The target was a CBS domain-containing protein from Actinokineospora.

Target sequence: MTGSGRVCEVMTGQVVGITPDAPVNVALRLMARSAVRHLPVITGERCVGVLHESDLLWHVWASGNDTTPVTQLMRPATPVVGPPTDVRAAAATMAAAVTDVLLVVDEGRLEGILTATDLVRALAG

Starting nanobody sequence, numbered sequentially like the target: QVQLVESGGGLVQAGDSLTLSCAASGRTSIIVNSGWFRQHPGKEREFVASINWLDGSTYYADSVKGRFTISRDDVKNMVYLQMNSLKPEDTAVYYCAAERYYRRLNSAREANYWGQGTQVTVSS

Folding the sequences together gives this model.
């Protein structure tokens, strides 16, 4: 049995997702309901960007607009790793890209996301 | 993991009503849409109705609009399909489906989770 050294063993699987035309207020409600701070933006089965809760909250605070389509606020270039990727290699990728999230993709399909929180939990356990 | 279990199918007469139920269990917080699909003998699964768990929006296939009503009980994690004025052409295996993406569930390819199905037979 391969241990806790692979991304698929520590990542957030079965993620909720949202479409590009959805408004920010829906994204924030979904984040609260699902207790997540990142949401993949999905077209078909492809992830086209990632929403960060902090970006959404800053947008609403600065503009007063909570109906802005999420496609305008997503980060489109989130780094990708595969499920069998070594956790240390994934952490290095996260650090090099200065991000707290990676997409986990297999055969073009989104399998999950790996967050900095996921890595912290793995170390704590 | 989400598990879906349908109930309420059976044999009824044309013009009768029937209510199908779908119980969701497991990580139900990731369910964004639920729906009903049906499979006629020798055919592919077709969309019947869907409901969004976040805003309650509902959608129906044209063939059932005005006769069928989809609803949910948030506390019990139940989804219901009230079928009124049933016709012999409604005879099918009915499947509960669920999806984790915020989009309209109207194609079987979009569903992430499926129940085992419940038979509805409408006699003329």
């Amino acid at each position: 049995m391969t241990g806790s050294g692979r991304v698929c063993e520590v990542m957030t699987g079965q993620v909720v997702g949202i479409t590009p035309d959805a408004p920010v207020n829906v994204a924030l409600r979904l984040m609260a309901r699902s207790a997540v701070r990142h949401l993949p933006v999905i077209t078909g089965e492809r992830c086209v960007g990632v929403l960060h809760e902090s970006d959404l909250l800053w947008h609403v605070w600065a503009s007063g607009n909570d109906t802005t389509p999420v496609t305008q606020l997503m980060r489109p270039a989130t780094p990708v790793v595969g499920p069998p990727t070594d956790v240390r290699a994934a952490a290095a990728t996260m650090a090099a890209a200065v991000t707290d999230v990676l997409l986990v993709v297999d055969e073009g399909r989104l399998e999950g996301i790996l967050t900095a929180t996921d890595l912290v939990r793995a170390l704590a356990g | 993991q989400v598990q879906l279990v349908e109930s309420g199918g059976g044999l009824v007469q044309a013009g009768d009503s029937l209510t199908l139920s779908c119980a969701a269990s497991g990580r139900t917080s990731i369910i964004v849409n639920s729906g009903w699909f049906r499979q006629h003998p020798g055919k592919e699964r077709e969309f019947v109705a869907s409901i969004n768990w976040l805003d309650g929006s509902t959608y129906y296939a044209d063939s059932v609009k005005g006769r069928f009503t989809i609803s949910r009980d948030d506390v019990k994690n139940m989804v219901y399909l009230q079928m009124n004025s049933l016709k012999p052409e409604d005879t099918a295996v009915y499947y509960c489906a669920a999806e984790r993406y915020y989009r309209r569930l109207n194609s079987a390819r979009e569903a992430n989770y499926w129940g085992q199905g419940t038979q509805v037979t409408v006699s003329s």

Nothing was measured in the laboratory; every structure and outcome was a computed prediction.

The first candidate made two swaps in CDR3 of the starting design, Y to W at position 101 and Y to L at position 102. It was predicted to bind far less avidly than that design, the initial reference. Binder Y101 had rested on target G17 and I42, while Y102 lay against target I18, A22 and V26 and shared a backbone hydrogen bond with G17. No reliable complex emerged, so the new side chains could not be assessed.

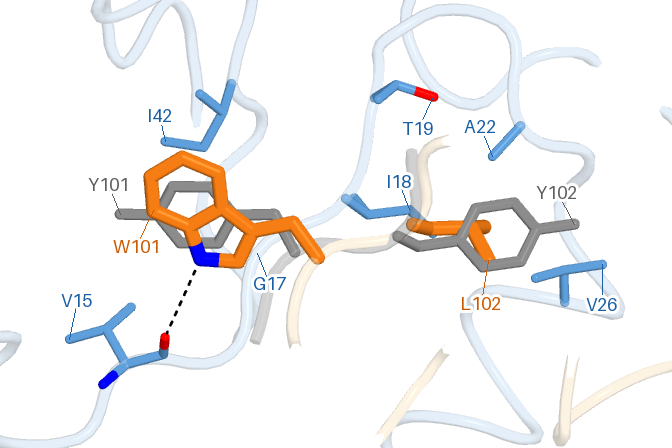
Binder Y101W and Y102L near target G17, I18, V26 and I42, with old side chains gray, new ones orange and target residues blue. Throughout, dashed lines are the polar contacts of just the one model drawn; some don't hold up in repeat predictions, and the text doesn't count them.

The second candidate combined R to Y at position 27 and S to W at position 29, in CDR1, with W to A at position 53, in CDR2. Predicted binding weakened greatly. Binder R27 and W53 had only grazed the target, but the S29 backbone had hydrogen-bonded to target R33 and S34, on a helix. Tryptophan may have been too bulky there, although the candidate could not be placed with confidence.

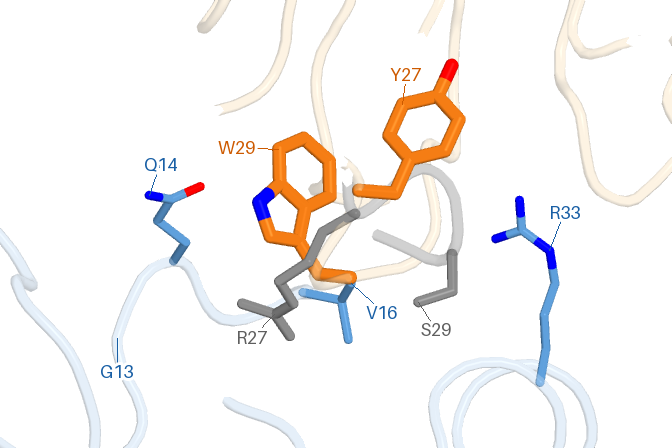
S29W and R27Y, laid onto the reference pose, beside target Q14, V16 and R33.

With I to V at position 30 and R to K at position 100, the modelled complex was far less tight than the reference. Binder I30 had touched target V16. R100 had stretched along the target loop from Q14 to V16, hydrogen-bonding to the backbones of V15 and G17. Valine is shorter than isoleucine, and lysine lacks arginine's broad hydrogen-bonding tip; either change could have explained why the pose became uncertain.

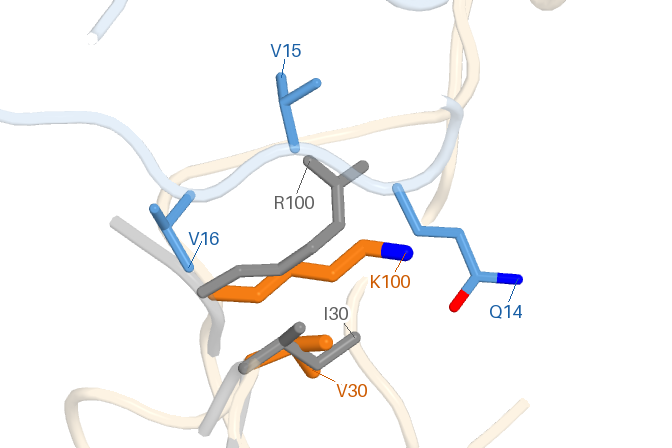
R100K and I30V, superimposed on the reference pose, with target Q14, V15 and V16.

Swapping I to L at position 31 and Y to A at position 102 produced much looser predicted binding. The binder's I31 backbone had hydrogen-bonded to target R33. Alanine removed the ring that had covered target I18, A22 and V26, plausibly leaving that hydrophobic patch bare, but there was no dependable pose to confirm this.

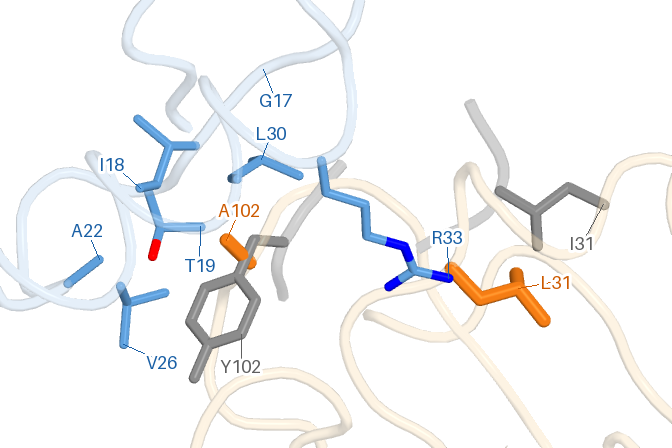
Y102A and I31L near target I18, A22, V26 and R33.

A candidate carrying T to P at position 28, Y to W at position 102 and R to K at position 103 was expected to bind far less avidly than the reference. Binder T28 had only brushed target R33, whereas R103 had formed a salt bridge with target E45 and a hydrogen bond to the G44 backbone. Although the swaps preserved an aromatic ring at 102 and a positive charge at 103, the binder found no settled position.

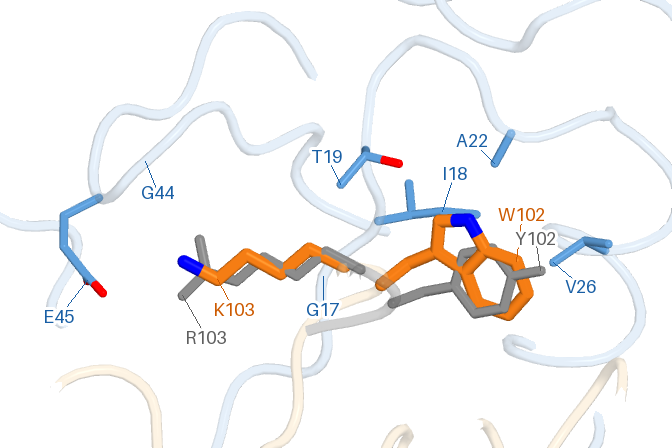
Y102W and R103K with target I18, V26, G44 and E45.

With T to S at position 28 and S to L at position 29, computed binding weakened sharply, and the pose was again unreliable. Binder S29 had reached target R33 and S34 through its backbone, which leucine also possesses. A larger side chain might nevertheless have shifted CDR1 out of hydrogen-bonding range, though the swap at 28 could also have contributed.

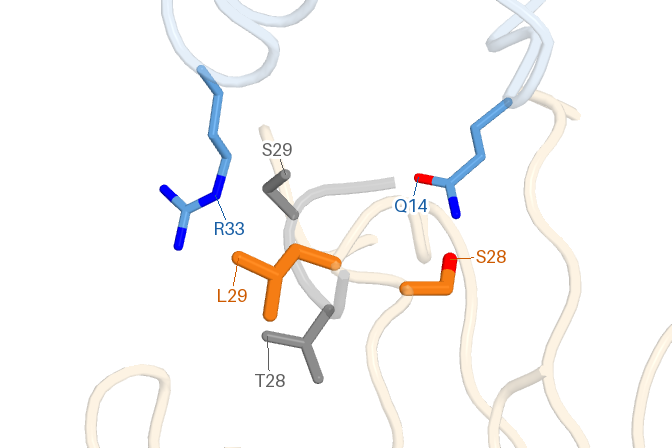
S29L and T28S near target Q14 and R33.

The complex formed with Y to F at position 101 and Y to H at position 102 was predicted to be far less tight than the reference. Phenylalanine removed only a hydroxyl from the binder ring beside target I42. Histidine offered a smaller, more polar ring to target I18, A22 and V26, arguably the greater mismatch, but no trustworthy new contacts were available.

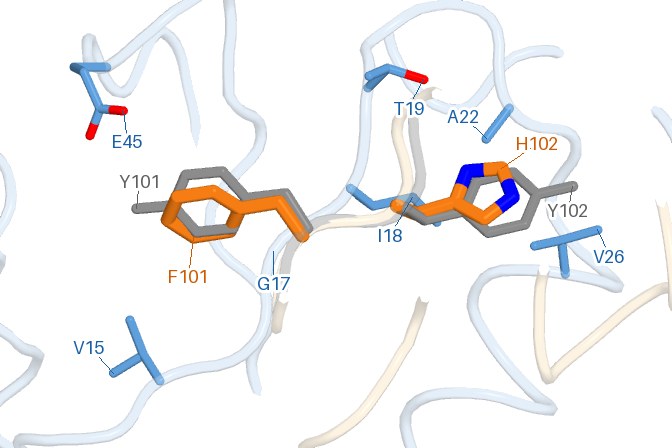
Y102H and Y101F beside target G17, I18, A22 and V26.

Changing Y to F at position 102 and Y to R at position 113 gave much looser modelled binding. Binder Y113, in CDR3, had hydrogen-bonded to target Q14. Since phenylalanine retained the ring at 102, the loss of a credible pose suggested that the hydroxyl there, the tyrosine at 113, or both mattered. The starting design remained the reference.

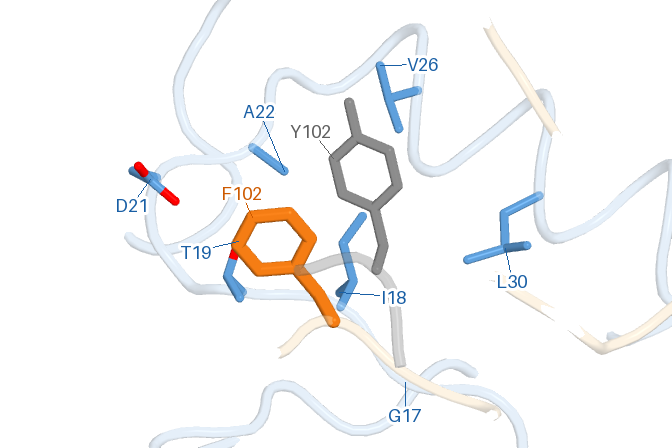
Y102F, laid onto the reference pose, among target I18, T19, A22 and V26.

The next candidate, with L to V at position 54 and Y to V at position 101, was predicted to bind more avidly than the reference. In CDR2, the binder's L54 backbone bond to target R29 gave way to V54 packing against target L30. V101 kept the contacts with target G17 and I42 and added I18. Binder V32 also reached L30, and Y102 gained a backbone hydrogen bond with target T19, while the salt bridge from R103 to target E45 disappeared. Compact hydrophobic side chains may have let the loops settle closer. Both swaps entered the new reference.

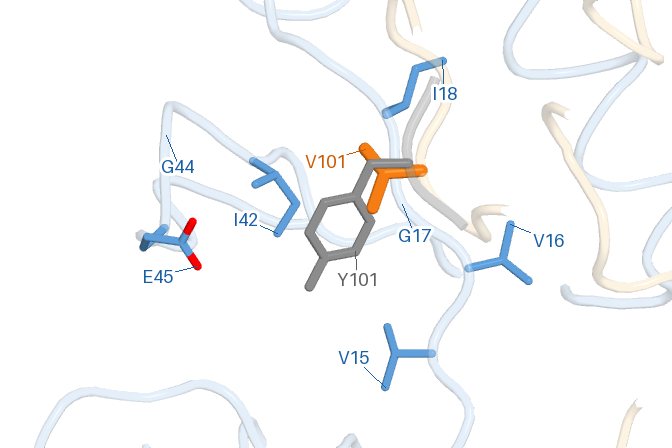
Y101V beside target G17, I18 and I42.

With N to T at position 106 and E to Q at position 110, predicted binding improved. Neither CDR3 position touched the target consistently before or after, so contacts did not explain the gain. An effect on loop shape, or of removing a negative charge, was possible. Both swaps were carried forward.

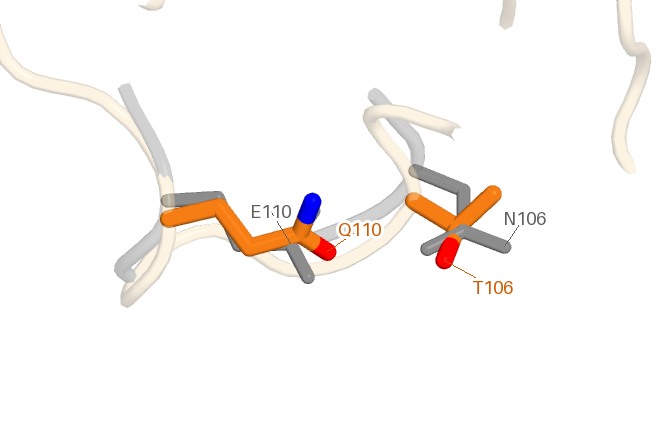
N106T and E110Q, with no target residue near enough to be drawn.

Combining R to N at position 27, S to I at position 29 and Y to V at position 102 yielded a far less tight modelled complex. Binder R27 had scarcely met target Q14, but the S29 backbone had held R33 and S34, and Y102 now paired with the backbones of both G17 and T19. Valine probably could not cover the hydrophobic patch as the ring had, although the uncertain pose left the cause open.

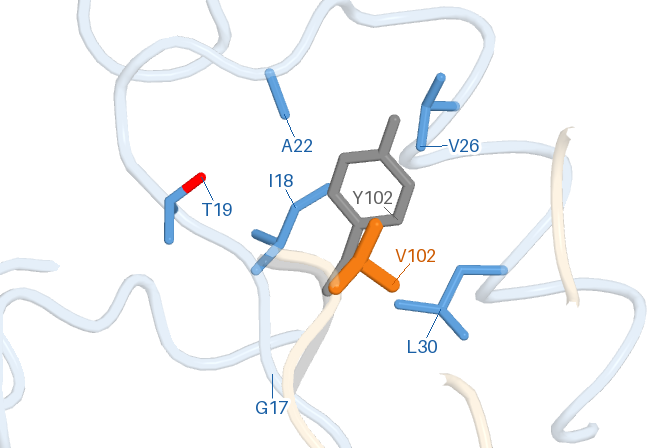
Y102V near target G17, I18, T19, A22 and V26.

The swaps N to S at position 52, S to R at position 57 and R to P at position 104 produced tighter predicted binding than the reference. None of these binder positions made lasting target contact in either form. Proline restricts the backbone and might have steadied CDR3, but its effect was inseparable from the two CDR2 swaps. All three joined the reference.

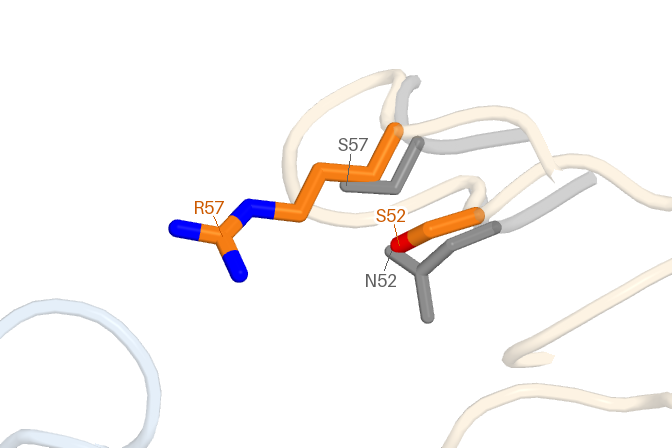
N52S and S57R, with no target residue close enough to appear.

A candidate with V to L at position 54, E to N at position 99 and A to V at position 111 was expected to bind less avidly than the reference. The restored binder L54 touched target V26, R29 and L30 and regained its backbone bond to R29; positions 99 and 111 stayed clear of the target. However, binder V32 lost target L30, V101 lost I42, and R27 lost a hydrogen bond it had by then acquired to Q14. The longer leucine may have gained local contacts by displacing other parts of the binder.

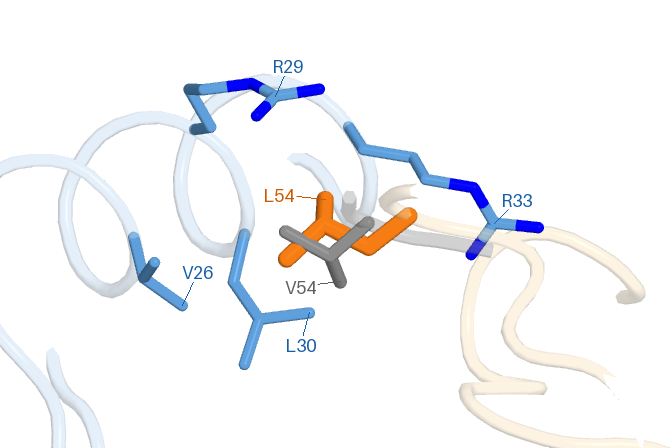
V54L against target V26, R29, L30 and R33.

With R to Y at position 100 and R to E at position 103, computed binding weakened greatly. Binder Y100 kept the backbone pairing with target G17 but lost arginine's packing on Q14 and V15 and its bond to the V15 backbone. E103 still touched target T19 but no longer bonded to G44, and binder Y113 lost its bond to Q14. Arginine's long hydrogen-bond donor probably suited these backbone carbonyls, whereas glutamate could not donate and may have been repelled by target E45.

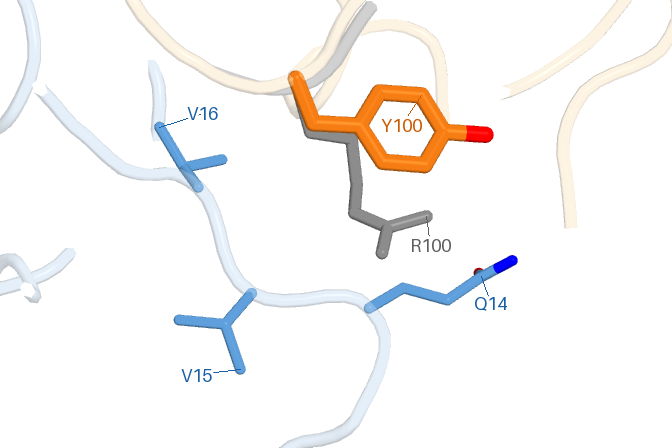
R100Y alongside target Q14, V15 and V16.

The complex with I to W at position 31 and D to W at position 55 was predicted to be far less tight than the reference. The binder's I31 backbone had bonded to target R33, and D55 had lightly contacted V26 and R29. Two large rings may have crowded this helix, though no convincing pose was obtained.

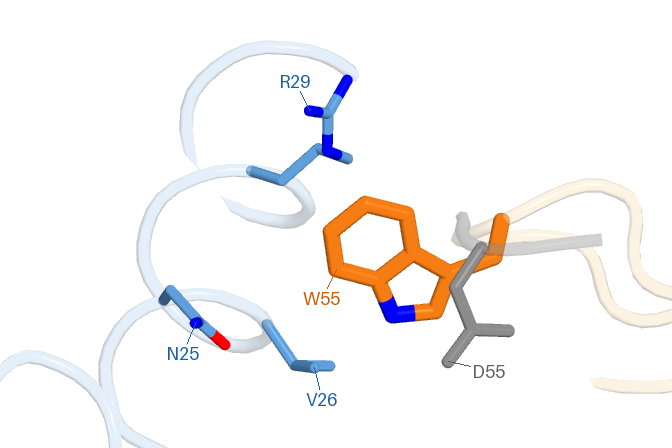
D55W near target N25, V26 and R29.

Swapping R to L at position 27, I to Y at position 30 and R to Y at position 100 produced much looser predicted binding. Binder L27 could not keep arginine's hydrogen bond to target Q14, although framework Q1 formed one. Y30 retained target Q14 and V16 and added S34. Y100 touched Q14 and paired with G17 but again lost V15. That recurring loss pointed to the importance of R100, without isolating it.

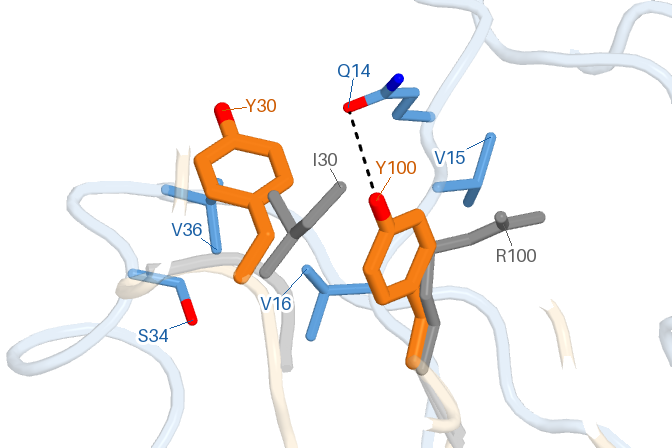
R100Y and I30Y with target Q14, V15, V16 and S34.

A candidate with R to G at position 27, W to Y at position 53 and V to I at position 101 was predicted to bind about as well as the reference, which was retained. Binder Y53 lay against target R33 as tryptophan had, and I101 matched valine's contacts with target G17, I18 and I42. G27 gave up the bond to target Q14, suggesting that it was dispensable.

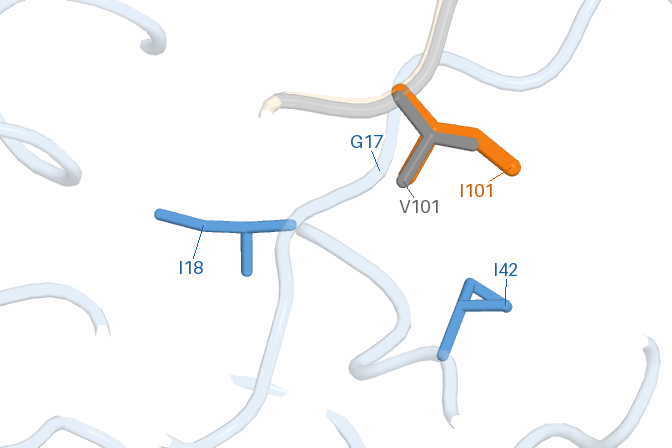
V101I beside target G17, I18 and I42.

The best design overall therefore carried S52, V54, R57, V101, P104, T106 and Q110. Its modelled interface was confident, and its predicted binding far exceeded that of the starting design.

Its sequence was: QVQLVESGGGLVQAGDSLTLSCAASGRTSIIVNSGWFRQHPGKEREFVASISWVDGRTYYADSVKGRFTISRDDVKNMVYLQMNSLKPEDTAVYYCAAERVYRPLTSARQANYWGQGTQVTVSS

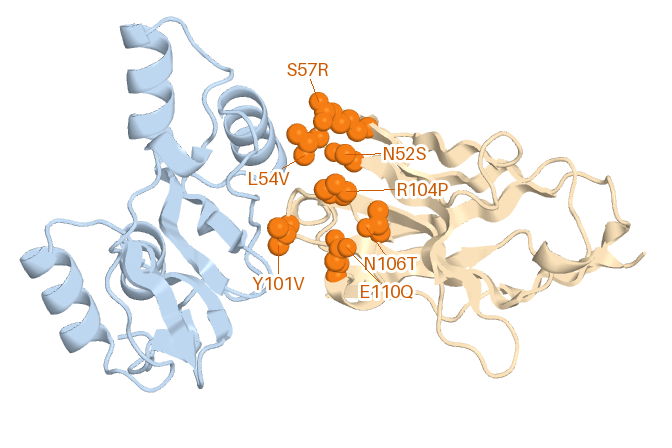
The whole final complex, with the target pale blue, the binder pale orange and side chains that differ from the start as orange spheres.

Although no swap was tested alone, the predictions favored a CDR3 that paired its backbone with target G17 and T19. Along that stretch they favored arginine at binder position 100 to reach the V15 backbone, valine or isoleucine at 101 against I18 and I42, tyrosine at 102 over I18, A22 and V26, and arginine at 103 to reach G44, with Y113 bonding to Q14. Against the target helix, they favored compact hydrophobic residues at binder positions 32 and 54 for L30, an aromatic ring at 53 for R33, and S29 and I31 presenting their backbones to S34 and R33. Binder I30 covered target Q14 and V16, while position 27 appeared more tolerant. The predictions argued against replacing R100 or Y102, enlarging positions 29, 31 or 55, and placing an acid at 103. They also favored the combined swaps outside the contact surface, for reasons the contacts did not reveal.